Target, peptide-methionine (R)-S-oxide reductase: MNTKKLTPEQHHILEEKGTEPPFSGTLLHNTKKGTYRCAACGNEIFSSDTKFDSDCGWPSFSDAKKGSIKLSEDNSLGIKRIEVTCTHCGGHLGHLFDDGPKPTGKRYCINSLAMEFKEKK

Starting binder, a nanobody (VHH): EVQLVESGGGVVQPGRSLRLSCAASGFPISLYELHWVRQAPGKGLEWIGNIDIGGITYYNPSLKSLVTISRDDSTNTLYLQMNSLRAEDTAIYYCARWNESRERFEYWGKGTLVTVSS

Here is the predicted structure of the unmutated complex.
Amino acid sequence: MNTKKLTPEQHHILEEKGTEPPFSGTLLHNTKKGTYRCAACGNEIFSSDTKFDSDCGWPSFSDAKKGSIKLSEDNSLGIKRIEVTCTHCGGHLGHLFDDGPKPTGKRYCINSLAMEFKEKK
Amino acid sequence: EVQLVESGGGVVQPGRSLRLSCAASGFPISLYELHWVRQAPGKGLEWIGNIDIGGITYYNPSLKSLVTISRDDSTNTLYLQMNSLRAEDTAIYYCARWNESRERFEYWGKGTLVTVSS
Repeated sequence: MNTKKLTPEQHHILEEKGTEPPFSGTLLHNTKKGTYRCAACGNEIFSSDTKFDSDCGWPSFSDAKKGSIKLSEDNSLGIKRIEVTCTHCGGHLGHLFDDGPKPTGKRYCINSLAMEFKEKK
Repeated sequence: EVQLVESGGGVVQPGRSLRLSCAASGFPISLYELHWVRQAPGKGLEWIGNIDIGGITYYNPSLKSLVTISRDDSTNTLYLQMNSLRAEDTAIYYCARWNESRERFEYWGKGTLVTVSS
């Protein structure tokens, strides 16, 4: 993971599996068309077409680009969650839940600090 | 049946302190993570902090020196103590119950308005 491009806060998220405060992320309310990329390595992960409002306090996506993420079981604090990591660099992005919108039923709840947005013109 | 009701808002002068209450019903607050969130006029929601099941508090770094979160399990009430209030603290203040397994806020109060004005 290339950490010398990361702020301390981004490093905390991507490398230390931290979670940014709810409602703090600059990408939370972003409605522009484009792509969301791993902040550490630039890997393209989410399309703006899959972004939706979930009222959870973090950016939420209904689907990811095929092959862009790895899912693993996270049993921290005695509760089961599904961790989402970038396949290219292994950076921690957030978690996956099954309470998202149809047709996928998926909610990728992703730290704004783990991503960079590239607007499509 | 789960309800959260904030109170204690009003007009206060800059530099004063104010304590907000969030009365919870339908669940024991000692078993849930509870948060305070505010929204200033024309702004998005801003997280203030939380108190976890074990009673440990966490705060938005930008507000850490100005606020204190506490709870009273016997009255099922969450508190937000705010000190040295400034005009920028004018906002609607909400309490909300967190669901850790789903990483989402399940219940919100209606909010209480705090206006900091001379």

The site on the target combined strand residues R81, H95, F97, R107 and C109 with loop residues T19, P21, P22, F23, D55, C56, W58, I79, D98 and D99. Numbering runs sequentially along each chain and follows no antibody scheme. All structures and binding effects described here were predicted by computation, and none was measured.

At the start, the binder's framework residues V37, L45 and W108 gathered around target F23, while its W47 lay against target P21 and P22. The rest of the interface came from the binder's third hypervariable loop, CDR3. Each candidate was made by mutating the current lead, the best binder so far, and was compared with it.

The first candidate carried R102N in CDR3, replacing an arginine that formed a salt bridge with target D99 and a backbone hydrogen bond to target R107. R102N was predicted to be binding-neutral, and the starting design remained the lead. The asparagine could not be placed reliably, but the tie suggested that the salt bridge was dispensable.

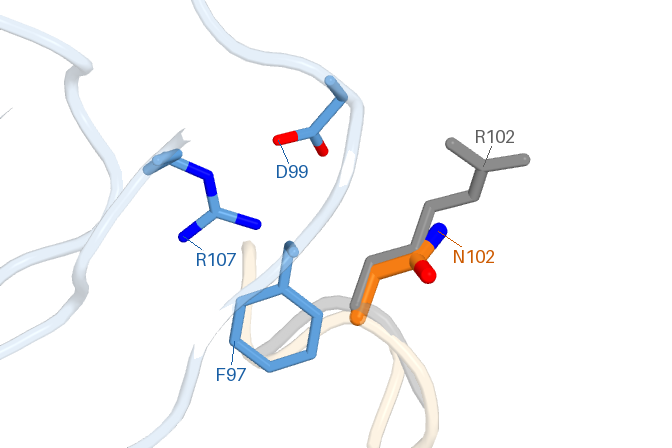
R102N is shown with target F97, D99 and R107, with the old side chain in gray, the new one in orange and target residues in blue. Each close-up shows one of several predicted models, with close polar atoms joined by dashes; only those that persist from model to model count as bonds in the text.

S101Y enlarged a CDR3 serine that only grazed target I79, R81 and F97. Predicted binding held steady versus the current lead, so the serine stayed. No dependable structure emerged to show where the ring went.

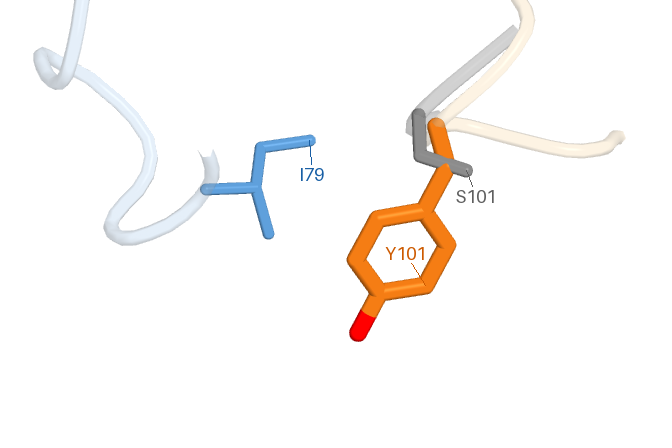
S101Y is shown beside target I79.

E103M replaced a CDR3 glutamate that lay against target R81, H95 and F97, with a salt bridge to R81, a hydrogen bond to H95 and a backbone hydrogen bond to target R107. The predicted consequence was strengthened binding, and this candidate became the lead. Methionine gave up those polar bonds but kept the packing and added target W58. A flexible, nonpolar side chain probably suited this largely aromatic pocket better than a carboxylate, which is costly to strip of water.

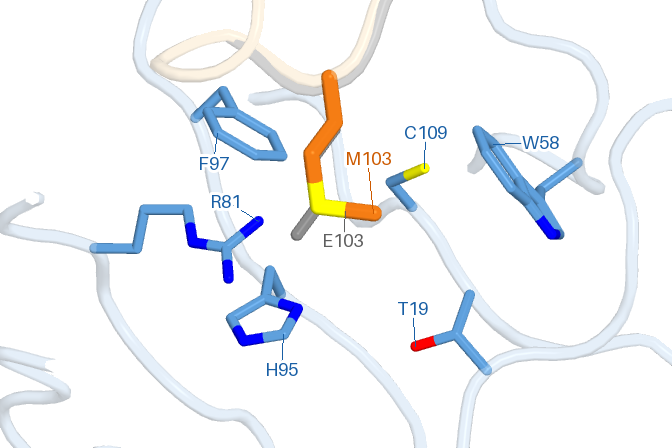
E103M is shown among target T19, W58, R81, H95, F97 and C109.

S101M returned to the serine at the edge of target I79, R81 and F97. For this mutation, the computed binding verdict was neutral, and it was not kept. Methionine merely brushed the same three residues, so its extra length apparently buried little surface.

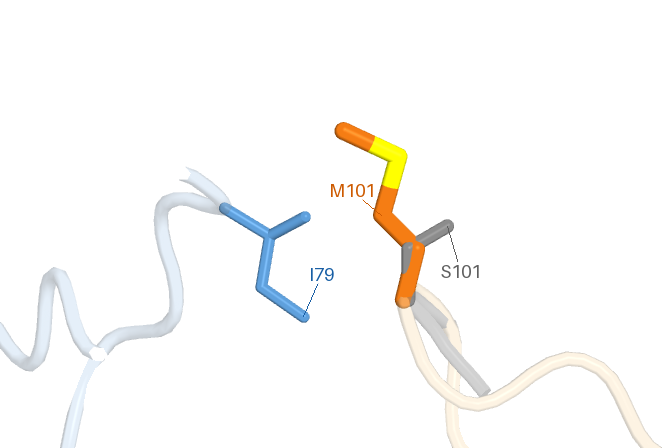
S101M is shown next to target I79.

R102N/R104L removed two CDR3 arginines. In the current lead, R102 formed salt bridges with target D98 and D99, while R104 touched target C56, paired with D99 and sat near the like charge of target R107. The pair was binding-neutral in the prediction, and both arginines stayed. N102 kept the backbone hydrogen bond to target R107, and L104 rested against target D55, C56 and R107. New packing and relief of repulsion may have offset the lost salt bridges.

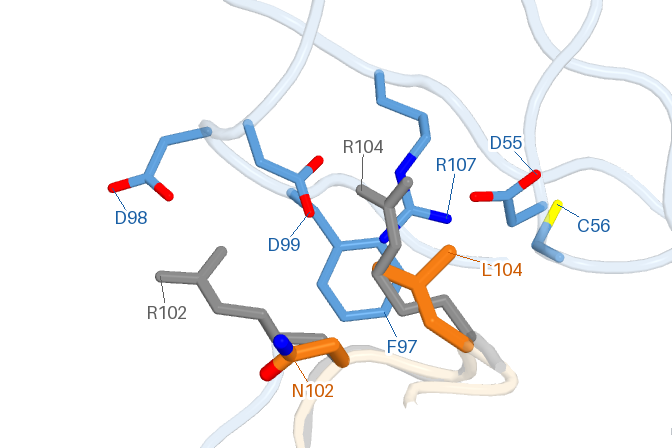
R102N/R104L is shown with target D55, C56, F97, D98, D99 and R107.

F105L exchanged the CDR3 ring that lay on target P22 and F23 for a branched aliphatic side chain. Modelled binding deteriorated versus the current lead, and F105 was retained. The new geometry was uncertain, though leucine plausibly covered the proline and phenylalanine less well than a flat ring did.

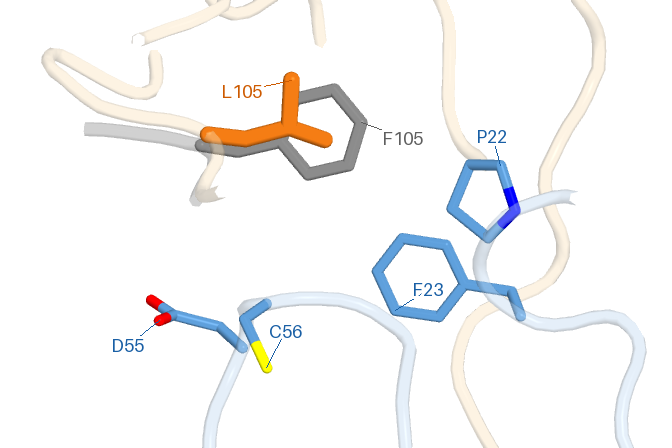
F105L is shown with target P22, F23, D55 and C56.

E100Q/F105D altered that same ring together with CDR3 residue E100, which touched target I79 and formed a salt bridge with target R81. The expected consequence was weakened binding, so the pair was dropped. Neither new residue could be positioned with confidence. A charge beside the nonpolar target P22 and F23 was a likely cause, but this candidate did not separate the two mutations.

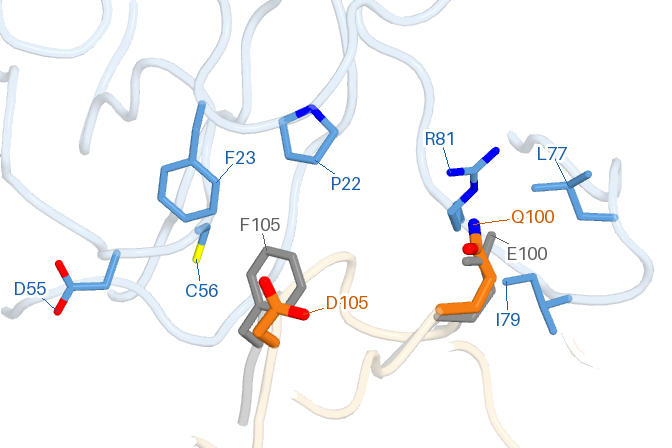
E100Q/F105D is shown with target P22, F23, D55, C56, L77, I79 and R81.

E100K reversed the charge of the glutamate that contacted target I79 and R81. The predicted verdict on binding was neutral, leaving the lead unchanged. Lysine lost the salt bridge but still leaned on target I79, which suggested that the charge at this position mattered little.

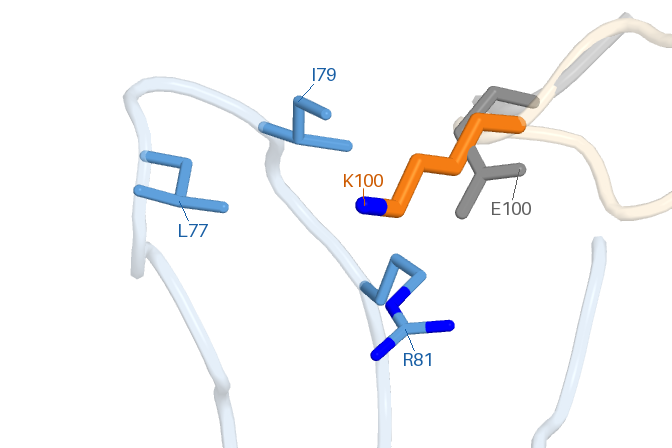
E100K is shown near target L77, I79 and R81.

R102Y put an aromatic residue in place of the arginine paired with target D98 and D99. It was a predicted gain for binding and joined E103M in the lead. Tyrosine packed against target F97 and D99, hydrogen-bonded to target D98 and preserved the backbone bond to target R107. It seemed to suit a mixed surface, offering a ring to the aromatic neighbor while still providing a polar partner for an aspartate.

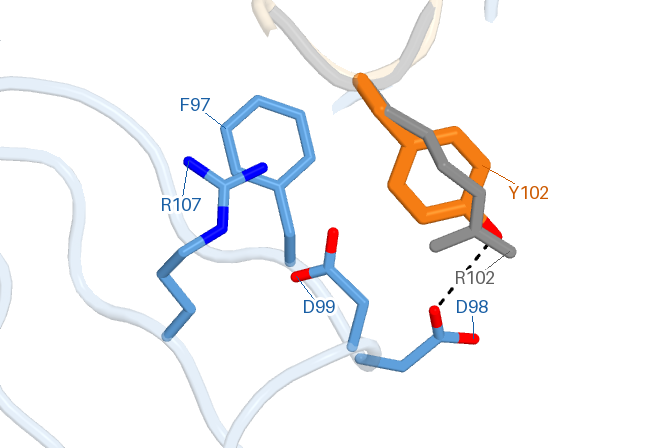
R102Y is shown with target F97, D98, D99 and R107.

Y102K/M103T changed both the tyrosine lying on target F97 and D99 and the methionine lodged among target W58, R81, H95 and F97. Computed binding deteriorated sharply versus the current lead, and neither mutation was kept. There was no trustworthy structure to inspect. Lysine lacks a ring and threonine is short and polar, so packing around target F97 may have suffered at both positions, in unknown proportions.

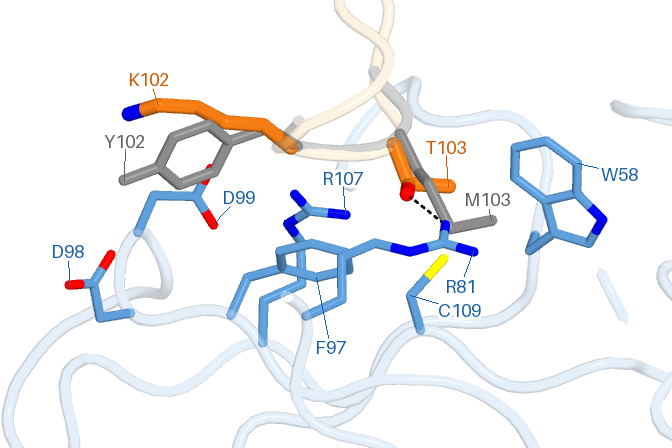
Y102K/M103T is shown with target W58, R81, F97, D98, D99, R107 and C109.

Y102E changed only the tyrosine, with its contacts to target F97, D98, D99 and R107. The modelled consequence was greatly weakened binding, and Y102 stayed. The glutamate's placement was unresolved, but repulsion from the two target aspartates was a reasonable explanation. Loss of the ring seemed insufficient as the whole account, since asparagine had been tolerated in place of arginine here.

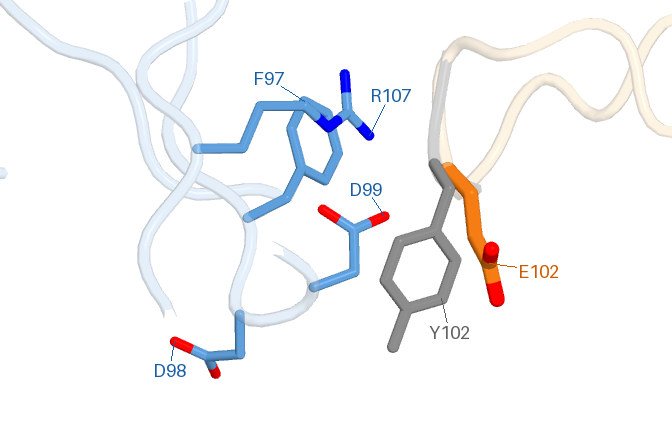
Y102E is shown with target F97, D98, D99 and R107.

W98F reduced the size of the CDR3 aromatic residue that rested against target W58. The computed binding verdict was favorable, and W98F was carried forward. Phenylalanine kept that contact, while target R81 lost both its salt bridge to binder E100 and its packing with binder M103. These contacts did not explain the improvement, although a smaller ring may have let the loop settle more comfortably.

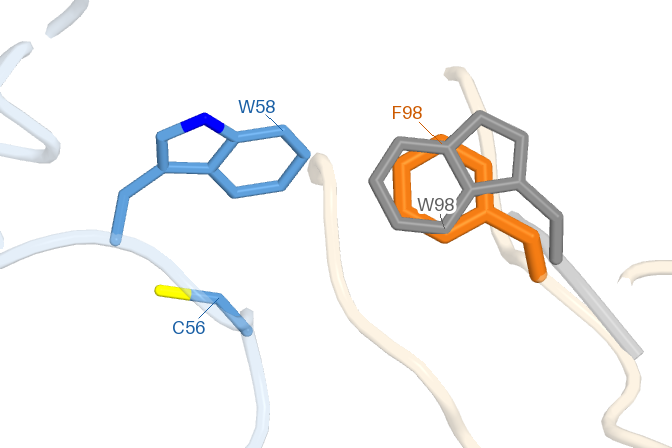
W98F is shown beside target C56 and W58.

S101M was then tried on this lead, where the serine still only skimmed target I79, R81 and F97. It was predicted to be binding-neutral and was set aside. This time methionine made firmer contact with target I79, apparently too peripheral an addition to matter.

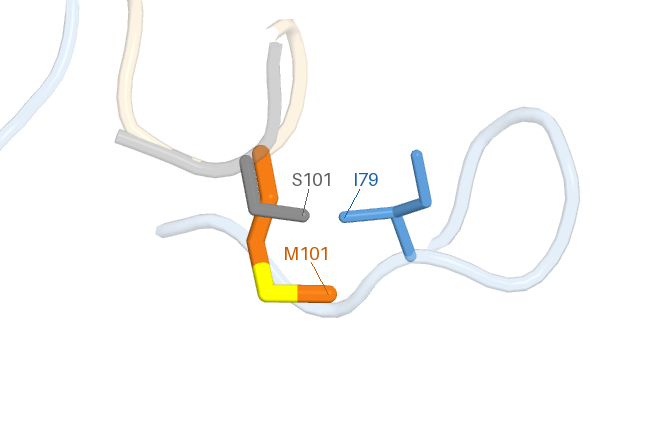
S101M is shown with target I79.

F105L was also revisited, with the phenylalanine now touching target C56 as well as P22 and F23. Predicted binding deteriorated versus the current lead, which kept F105. Of those three partners, leucine held only F23. Elsewhere, binder V37 lost target F23, binder H35 reached target P22, and binder E100 gained a backbone hydrogen bond to target R81. The shifted contacts apparently did not make up for the missing ring.

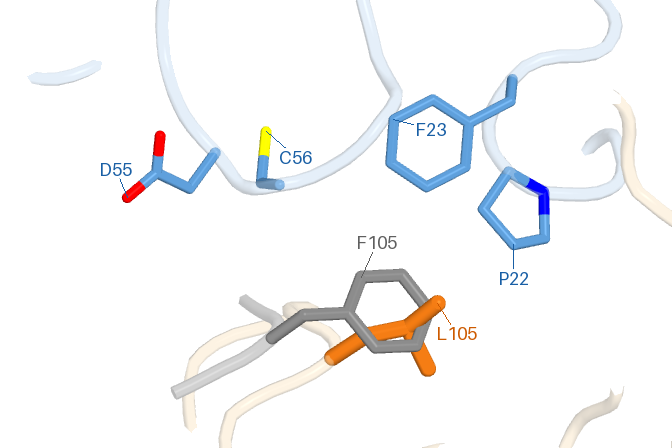
F105L is shown among target P22, F23, D55 and C56.

F105G removed the side chain from that same patch of target P22, F23 and C56. The predicted consequence was much weaker binding, and the mutation was discarded. Glycine scarcely reached target C56, although binder H35 and F98 now met target P22 and binder L45 made a backbone hydrogen bond to target H29. An unfilled space and a more flexible loop probably outweighed these additions.

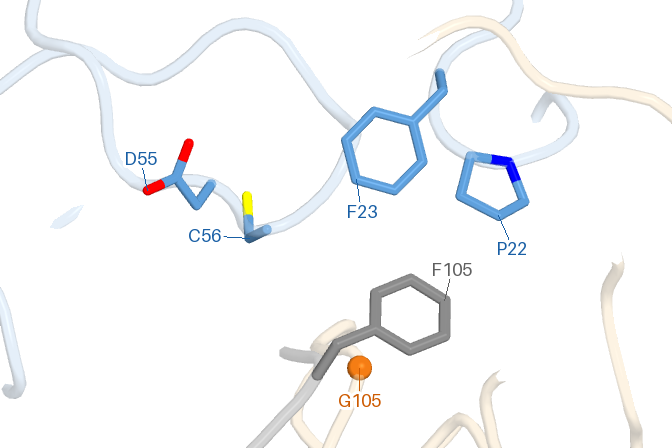
F105G is shown with target P22, F23, D55 and C56.

Y58H/F105Y combined a change at binder Y58, a CDR2 residue with no consistent target contact, with a hydroxyl added to the ring facing target P22, F23 and C56. For this pair, the modelled binding verdict was favorable, and both mutations entered the lead. Binder H58 likewise made no lasting contact, and Y105 packed only against target F23. The contacts left the gain unexplained, and neither mutation was tested alone, so neither could take the credit.

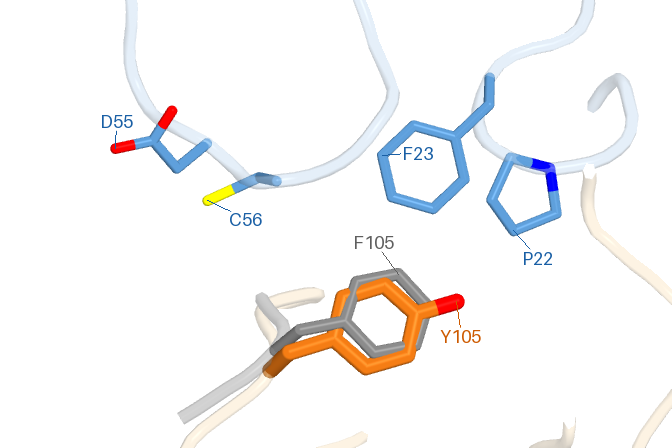
F105Y is shown with target P22, F23, D55 and C56.

E100D shortened the glutamate, which in the current lead touched only target I79. It was computed to be binding-neutral, so E100 remained. Aspartate formed a salt bridge and a backbone hydrogen bond with target R81, and binder M103 regained its packing on that arginine. As with E100K, pairing with target R81 appeared to make little net difference.

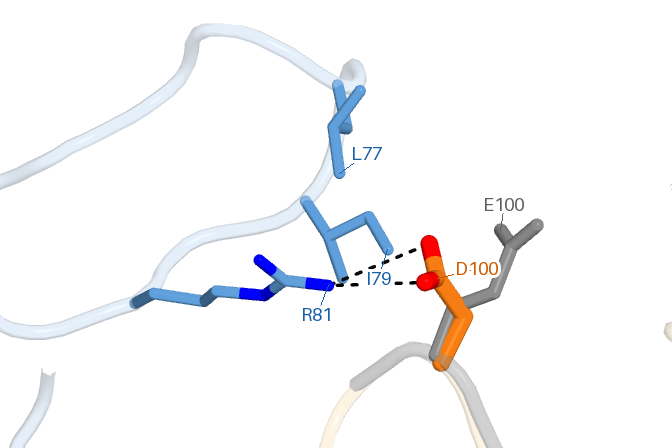
E100D is shown near target L77, I79 and R81.

The best design overall carried Y58H/W98F/R102Y/E103M/F105Y. It was predicted to bind far better than the starting nanobody, and its interface was modelled with confidence.

Final sequence: EVQLVESGGGVVQPGRSLRLSCAASGFPISLYELHWVRQAPGKGLEWIGNIDIGGITHYNPSLKSLVTISRDDSTNTLYLQMNSLRAEDTAIYYCARFNESYMRYEYWGKGTLVTVSS

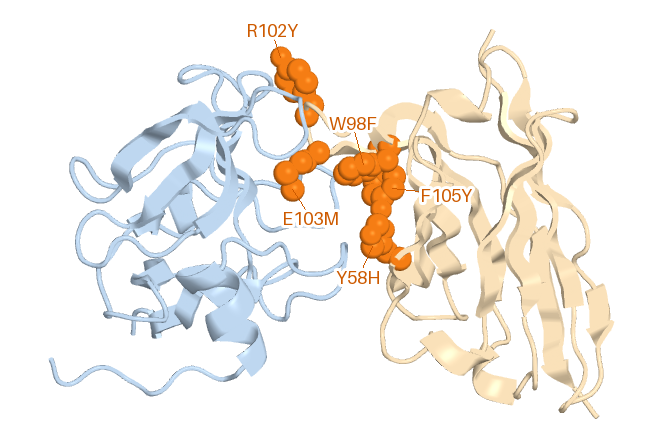
The whole final complex is shown with the target in pale blue, the binder in pale orange and the side chains changed by Y58H/W98F/R102Y/E103M/F105Y as orange spheres.

Taken together, the predictions favored a binder that covered this target's aromatic residues with nonpolar side chains. Around target P21, P22 and F23, that meant binder framework residues V37, L45, W47 and W108, which were never varied, and an aromatic ring at binder position 105. Against target W58 and F97, they favored phenylalanine over tryptophan at binder position 98 and methionine over glutamate at 103. At binder position 102 they favored tyrosine, which could both pack on target F97 and hydrogen-bond to target D98.

Salt bridges appeared less important. Binder R104 kept one with target D99, but leucine was tolerated there alongside R102N, and the single mutations at binder positions 100 and 101 changed little. The changes to avoid, according to the predictions, were an acidic residue at binder position 102, the joint replacement of Y102 and M103 with lysine and threonine, and loss of the ring at 105.